Designing a minibinder against a nuclear transport factor 2 family protein

The target is a nuclear transport factor 2 family protein from Bacteroidota, and the sequence used may be one domain of it. The binding site lies mostly on beta strands, which offer hydrophobic side chains, charged groups and exposed backbone. All structures and outcomes here are computed predictions, and none comes from an experiment.

Target sequence: MKHFIQQVFKEVLENPVFDELLIEKYFSKDYIQLVDHNQLNYEEFVLHIKKLKEKVAEQKMEIISHAENGNVIFTNHIAKSTLKNGNKVLHKVLAEFTIQDDKIIRCDELTLLVEGNHTEKNLGSEI

Starting binder, 65 residues: VLKRYSRDEILRIAEDIYRDAAREARRLGQDSPEAQERLARLVARFLQLALAGGALYAFGYRRRQ

Predicted complex (target, then binder):
Amino acid sequence: MKHFIQQVFKEVLENPVFDELLIEKYFSKDYIQLVDHNQLNYEEFVLHIKKLKEKVAEQKMEIISHAENGNVIFTNHIAKSTLKNGNKVLHKVLAEFTIQDDKIIRCDELTLLVEGNHTEKNLGSEI
Amino acid sequence: VLKRYSRDEILRIAEDIYRDAAREARRLGQDSPEAQERLARLVARFLQLALAGGALYAFGYRRRQ
């Protein structure tokens, strides 16, 4: 399960090219993302990733620790982003993923903007 | 990273995750009551998953007792 999440990070988030087919490969059409007090459905998540790829030149994801049981995996991870304008952004993320039928159907997360300005707060929070 | 952890090590890891995130959130002004509650819930979920038998594979240690 950790390898699945690492592959999702690599192909969807660390991939500089927006590819909706890769999102569809790993995320259920019923996907719901909870970040703080916000909720995104699948279509809103796809749009967010598209906007993210328009701003971000390079993104690196690092899992610091994780735990899993059954179809649920929790990750403590860092998202390091270099924007096309040269600015660097670092997020610290605690995320719980629920997987069904080999796709992510739910993510519940807390995201902290550790480095970067306030307008970049949501860059890495929707996966 | 596969590493095996005892129950006491799992508890310390959960505490470290909580303390580090709480400290960062306070320092950054991102520690609203809602954020604090989500942090607590997410760390509690980590602990539940890690203490269940399957989660110990993720840390490289399996307790079989």
């Amino acid at each position: 399960m950790k390898h699945f999440i690492q592959q999702v990070f690599k192909e969807v988030l660390e991939n500089p090219v927006f590819d909706e087919l890769l999102i569809e490969k790993y995320f259920s059409k019923d996907y719901i993302q909870l970040v703080d007090h916000n909720q995104l459905n699948y279509e809103e998540f796809v749009l967010h990733i598209k906007k993210l790829k328009e701003k971000v030149a390079e993104q690196k994801m690092e899992i610091i620790s994780h735990a899993e049981n059954g179809n649920v995996i929790f990750t403590n991870h860092i998202a390091k982003s270099t924007l096309k304008n040269g600015n660097k952004v670092l997020h610290k993320v605690l995320a719980e993923f629920t997987i069904q039928d080999d796709k992510i159907i739910r993510c519940d997360e807390l995201t902290l903007l550790v480095e970067g300005n306030h307008t970049e707060k949501n860059l890495g929070s929707e996966i | 990273v596969l590493k095996r952890y005892s129950r006491d090590e799992i508890l310390r890891i959960a505490e470290d995750i909580y303390r580090d995130a709480a400290r960062e959130a306070r320092r950054l002004g991102q520690d609203s009551p809602e954020a604090q509650e989500r942090l607590a819930r997410l760390v509690a979920r980590f602990l539940q998953l890690a203490l269940a038998g399957g989660a110990l594979y993720a840390f490289g240690y399996r307790r079989r007792q």

The binder lays two helices across the site. On the first, I17, A25 and L28 meet target L94, L112 and V114, respectively. On the second, L42, F46 and L49 cover a patch that includes target A67, V72, F74 and L110, while R38 and R45 pair with target D108 and E96. Each candidate is made from the current lead, the best design so far, and compared with it. Edits carry forward only when a candidate ranks higher.

The first candidate, A55Y, leaves predicted binding about the same. This loop alanine only grazes target A67, and tyrosine does little more than brush target H66 and A67. The larger side chain finds no firm resting place.

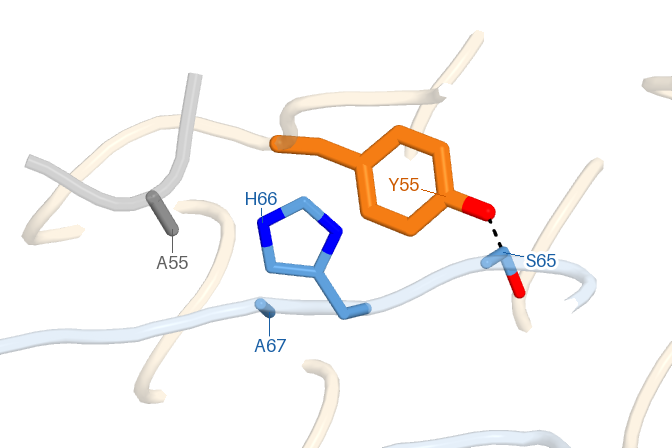
A55Y near target S65, H66 and A67, with the old binder laid onto the new pose, the old side chain in gray, the new in orange and the target in blue. In every panel, a dashed line is a polar contact in that particular model; the description keeps to bonds found in a majority of the models.

L42A, in the second helix, ranks level with the current lead. Leucine lies against target F74, L94, D108, E109 and L110, whereas alanine reaches only L94. Binder R38 also loses its salt bridge to target D108. The contacts do not explain why these losses are tolerated.

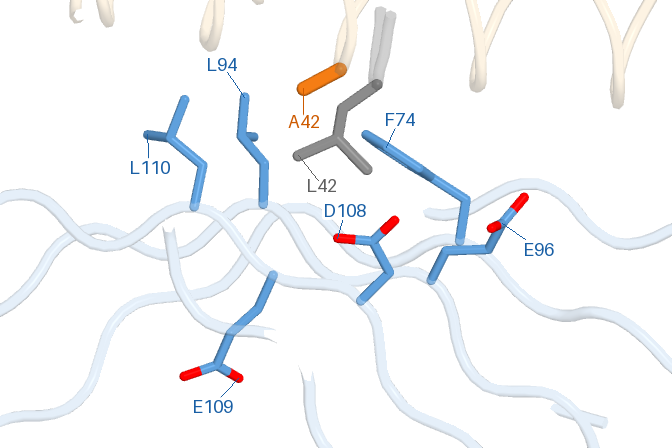
L42A beside target F74, L94 and L110.

A21Q, in the first helix, brings no clear predicted change. Alanine sits at the fringe of target K92, L94 and L112, and glutamine makes firm contact only with L94. Binder R41 gains a salt bridge to target D108, but the starting design remains the current lead.

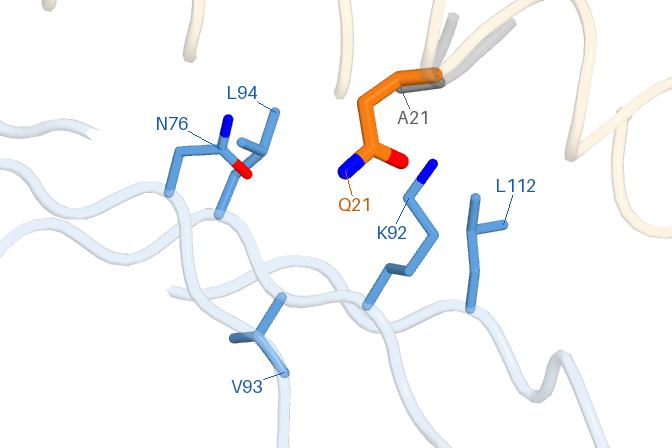
A21Q facing target K92, L94 and L112.

G54H/A58Y ranks about the same as the current lead. Of these loop residues, H54 finds no stable partner, while Y58 leans on target K2 and H66. Meanwhile binder L42 loses touch with target F74 and L94, so the new and lost contacts may cancel.

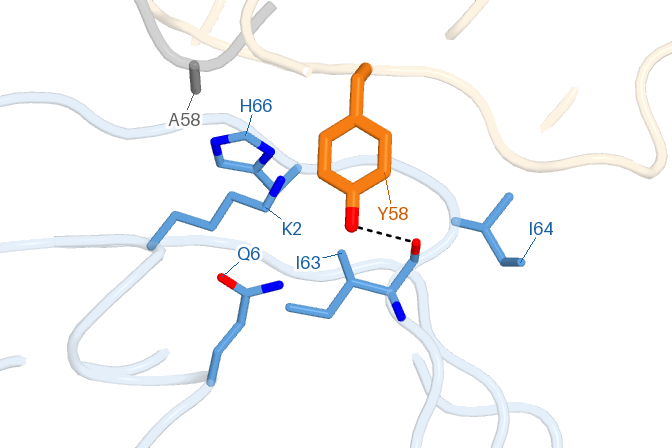
A58Y near target K2 and H66, with the old binder overlaid on the new pose.

A21F is predicted to boost binding. Where alanine hardly reaches the strands, the phenyl ring spreads over target K92, V93, L94 and L112. It probably helps by burying nonpolar surface, which includes the hydrocarbon stem of a lysine as well as the leucines. This candidate becomes the current lead.

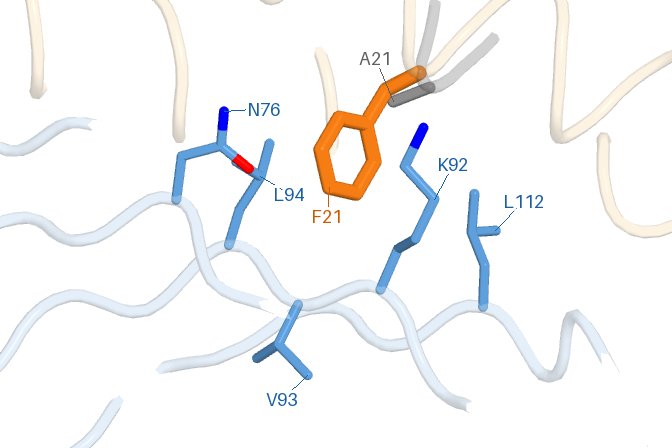
A21F with target K92, V93, L94 and L112.

L39W, in the second helix, is predicted to diminish binding. Leucine only skims target L94 and L110, and tryptophan makes closer contact with L110, so the contacts alone do not account for the loss. The bulky indole may be hard to accommodate here. L39 stays.

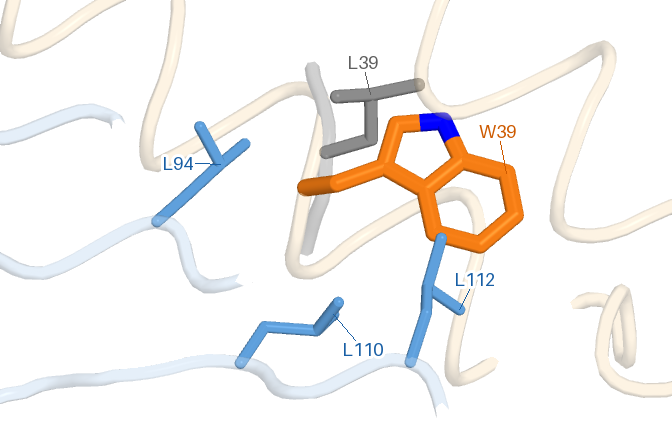
L39W beside target L94, L110 and L112.

Q65R leaves the ranking essentially unchanged. This is the binder's C-terminal residue, and neither side chain holds a contact with the target, so the added charge has no steady partner there.

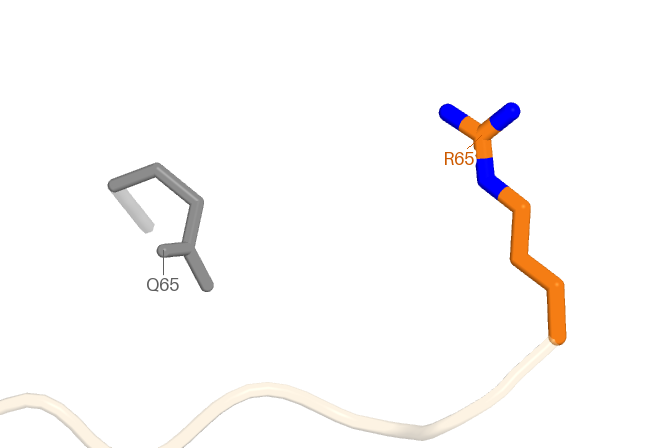
Q65R, with the old binder overlaid on the new pose and no target residue close enough to draw.

With L2I, predicted binding holds steady. The edit moves a side-chain branch near the binder's N terminus, where neither isomer engages the target consistently in this design.

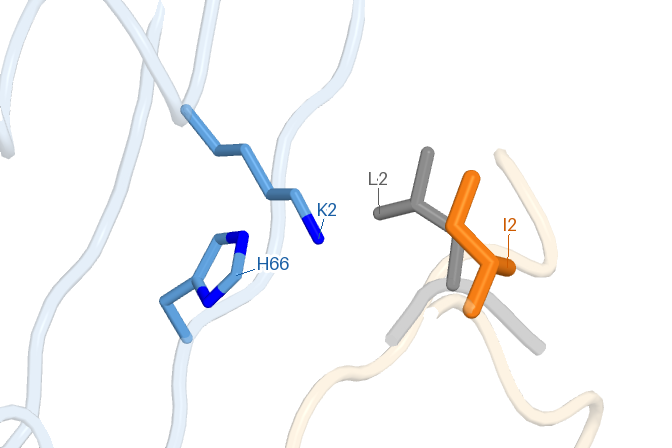
Binder edit L2I near target K2 and H66.

F59L ranks alongside the current lead. The loop phenylalanine makes only glancing contact with target K2 and I64, while leucine forms a main-chain hydrogen bond with the I64 backbone. That bond alone appears insufficient to move the ranking.

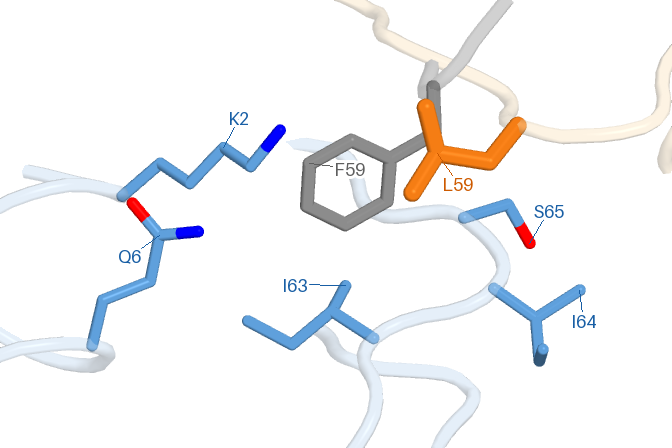
F59L near target K2, I63 and I64.

F59K gives a predicted gain. Lysine makes the same backbone bond to target I64, but it also rests against that residue and forms a salt bridge with target E62. Since leucine supplies the backbone bond without a gain, the charge pair and closer fit are the likelier causes. Elsewhere, binder L2 picks up target H66 and binder Y57 leaves target E68. The current lead now carries A21F/F59K.

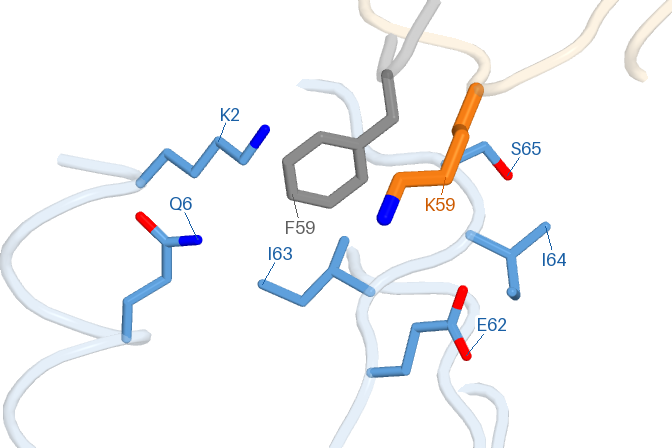
F59K with target E62, I63 and I64.

F21I is predicted to bind about as well as the current lead. Isoleucine keeps hold of target K92 and L94 but gives up V93 and L112. Binder E24 gains a salt bridge to target K92 and a contact with target V114, which may compensate for the smaller side chain.

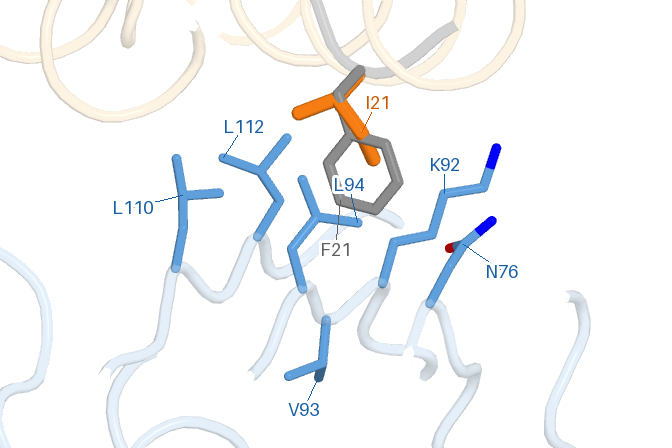
F21I facing target K92, V93, L94 and L112.

F46Y/Y57M produces no real shift in rank. In the second helix, tyrosine covers target A67 and F74 just as phenylalanine does. In the loop, methionine reaches target K2 and I63 while preserving the backbone pairing with target H66. Such main-chain bonds can survive a considerable change of side chain.

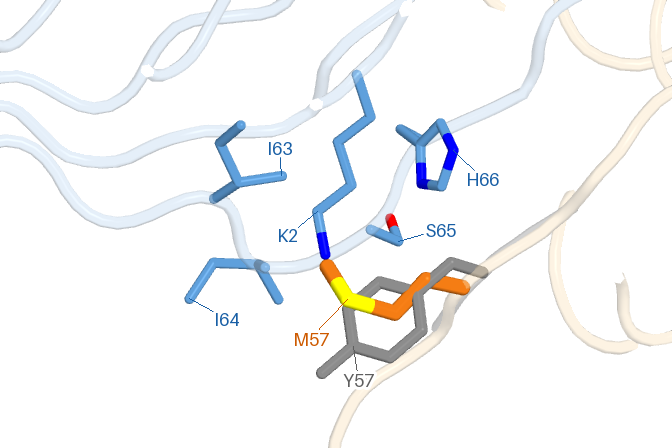
Y57M beside target K2, I63 and H66.

A55F is neutral for predicted binding. In the current lead, A55 already shares a backbone hydrogen bond with target E68. Phenylalanine keeps it and also lies against that glutamate, a charged partner that probably offers a nonpolar ring little.

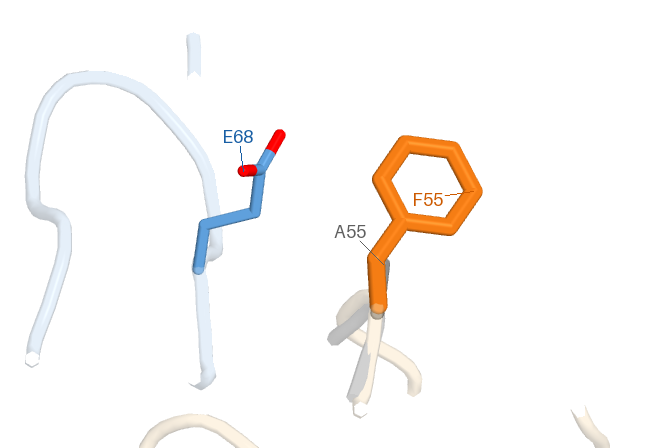
A55F next to target E68.

F21R ranks on a par with the current lead. Arginine stretches along target K92, L94 and L112 and hydrogen-bonds to target N76, while binder E24 again pairs with target K92. Phenylalanine, isoleucine and arginine all reach both K92 and L94 on the target, unlike alanine and glutamine. Spanning those residues may therefore matter more than aromaticity. F21 stays.

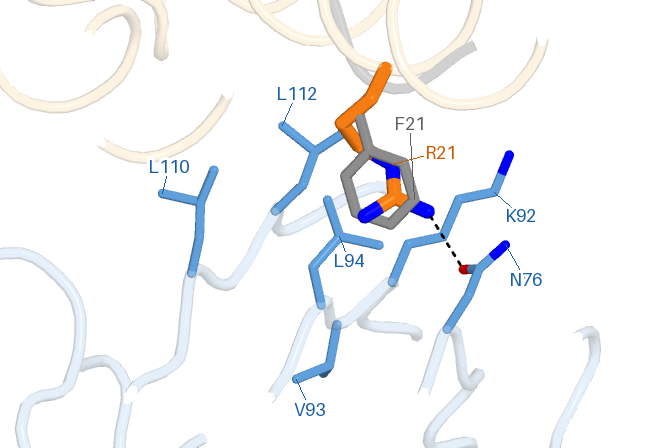
F21R with target N76, K92, L94 and L112.

R38K/G53T brings a large predicted gain. Both edits lie in the second helix. In the current lead, R38 merely rests against target D36. Lysine hydrogen-bonds to the backbone of target L34, D36 and E109, forms a salt bridge with target D108 and lies along target E109 and L110. Its compact ammonium group plausibly suits this cluster of oxygens, although arginine makes the same polar contacts in the starting design.

At position 53, glycine has no lasting partner, whereas threonine meets target N69 and may also stiffen the backbone. Binder F21 adds a contact with target N76, and binder A55 loses its bond to target E68. Neither edit is tested alone, so the credit belongs to the pair, and both join the current lead.

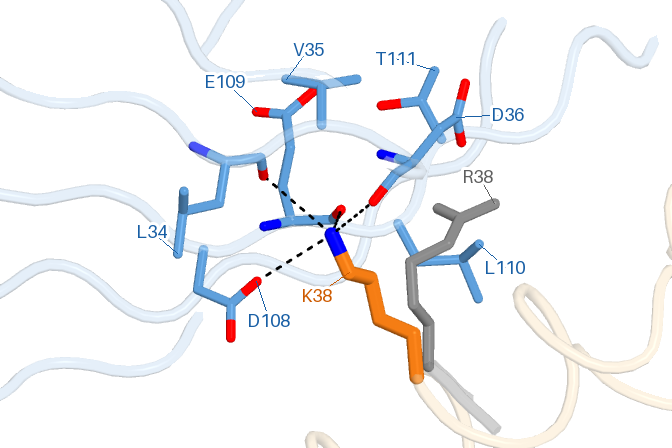
R38K among target L34, D36, D108, E109 and L110.

I17Y/Y57Q is predicted to bind far worse. In the first helix, Y17 trades isoleucine's contact with target L94 for target F74 and a hydrogen bond to target S65. In the loop, Q57 keeps the backbone pairing and hydrogen-bonds to target K2 and H66, but loses the tyrosine's contact with target I63, I64 and S65. The salt bridge from binder D20 to target K92 also disappears. The new hydrogen bonds may be poor compensation for lost packing, though either edit could be responsible.

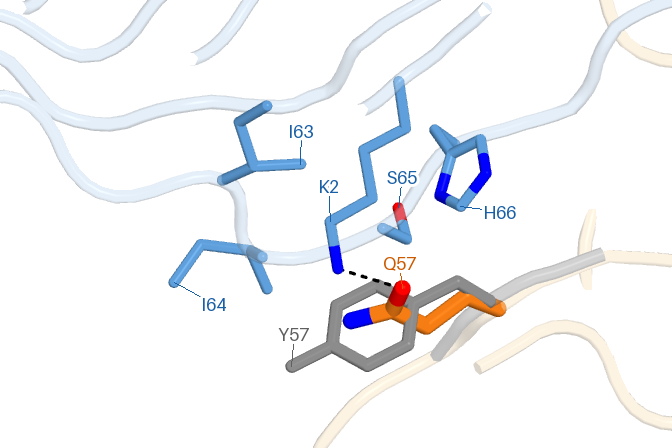
Y57Q beside target K2, I63, I64, S65 and H66.

L2V makes little difference to the ranking. In the current lead, L2 lies against target H66 and E68, and the shorter valine only grazes H66. These contacts near the binder's terminus seem to contribute little.

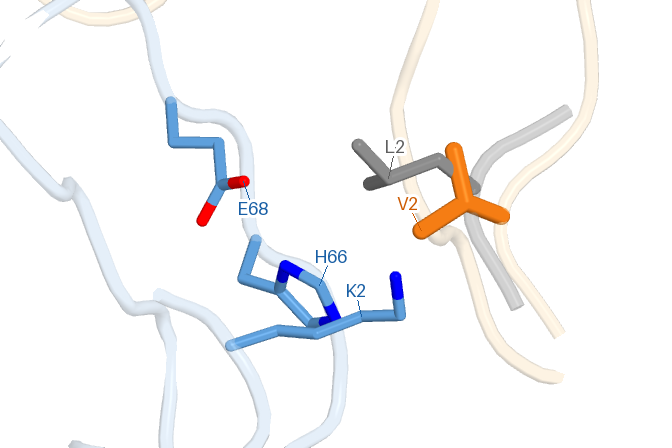
Binder edit L2V near target K2, H66 and E68.

For F21I/L28A, the prediction is essentially unchanged. Isoleucine retains target K92, L94 and L112 but drops N76 and V93. Further along the first helix, alanine loses leucine's contact with target V114. Binder E24 now touches V114 and forms a salt bridge with target K92, perhaps offsetting the losses.

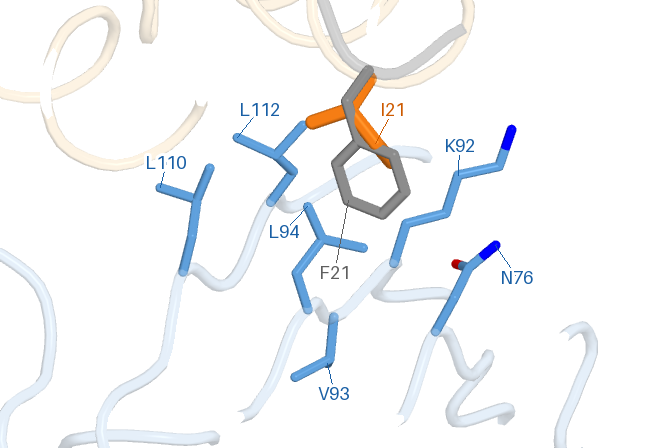
F21I with target N76, K92, V93, L94 and L112.

V1Q/L49N ranks neither clearly higher nor lower. The binder's first residue only brushes target K2 in either form. In the second helix, L49 spans target A67, N69, V72 and F74, while asparagine keeps only N69 and adds a hydrogen bond to it. That polar contact may make up for the lost hydrophobic ones.

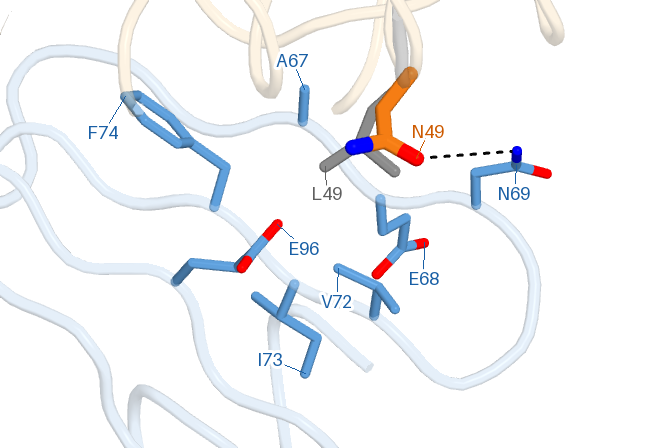
L49N near target A67, N69, V72 and F74.

The best design overall is A21F/R38K/G53T/F59K. It ranks far higher than the start, and its interface is predicted with confidence.

Final binder: VLKRYSRDEILRIAEDIYRDFAREARRLGQDSPEAQEKLARLVARFLQLALATGALYAKGYRRRQ

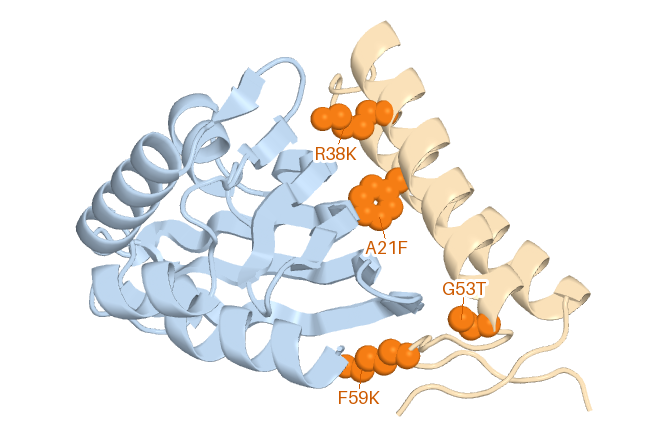
The final complex, with the target in pale blue, the binder in pale orange and the side chains that differ from the start as orange spheres.

The predictions favor a binder that covers the target's hydrophobic strand surface and sets positive charges beside its acidic residues. Position 21 does best with a side chain that spans target K92 and L94. Phenylalanine serves, and isoleucine and arginine rank similarly. Binder I17, L42, F46 and L49 extend the nonpolar cover, although the last three tolerate the substitutions tried.

Around that cover, the predictions favor lysine at 38, among the backbone oxygens near target D108, together with threonine at 53 against target N69. Binder R41 and R45 pair with target D108 and E96. In the loop, positions 57 and 59 bond to the backbone of target H66 and I64, with tyrosine or methionine acceptable at 57 and lysine preferred at 59, where it reaches target E62.

The predictions argue against tryptophan at 39 and against combining tyrosine at 17 with glutamine at 57. They show no benefit from the edits at the binder's termini or from aromatic rings at 55, so an added contact is not in itself a reason to expect tighter binding.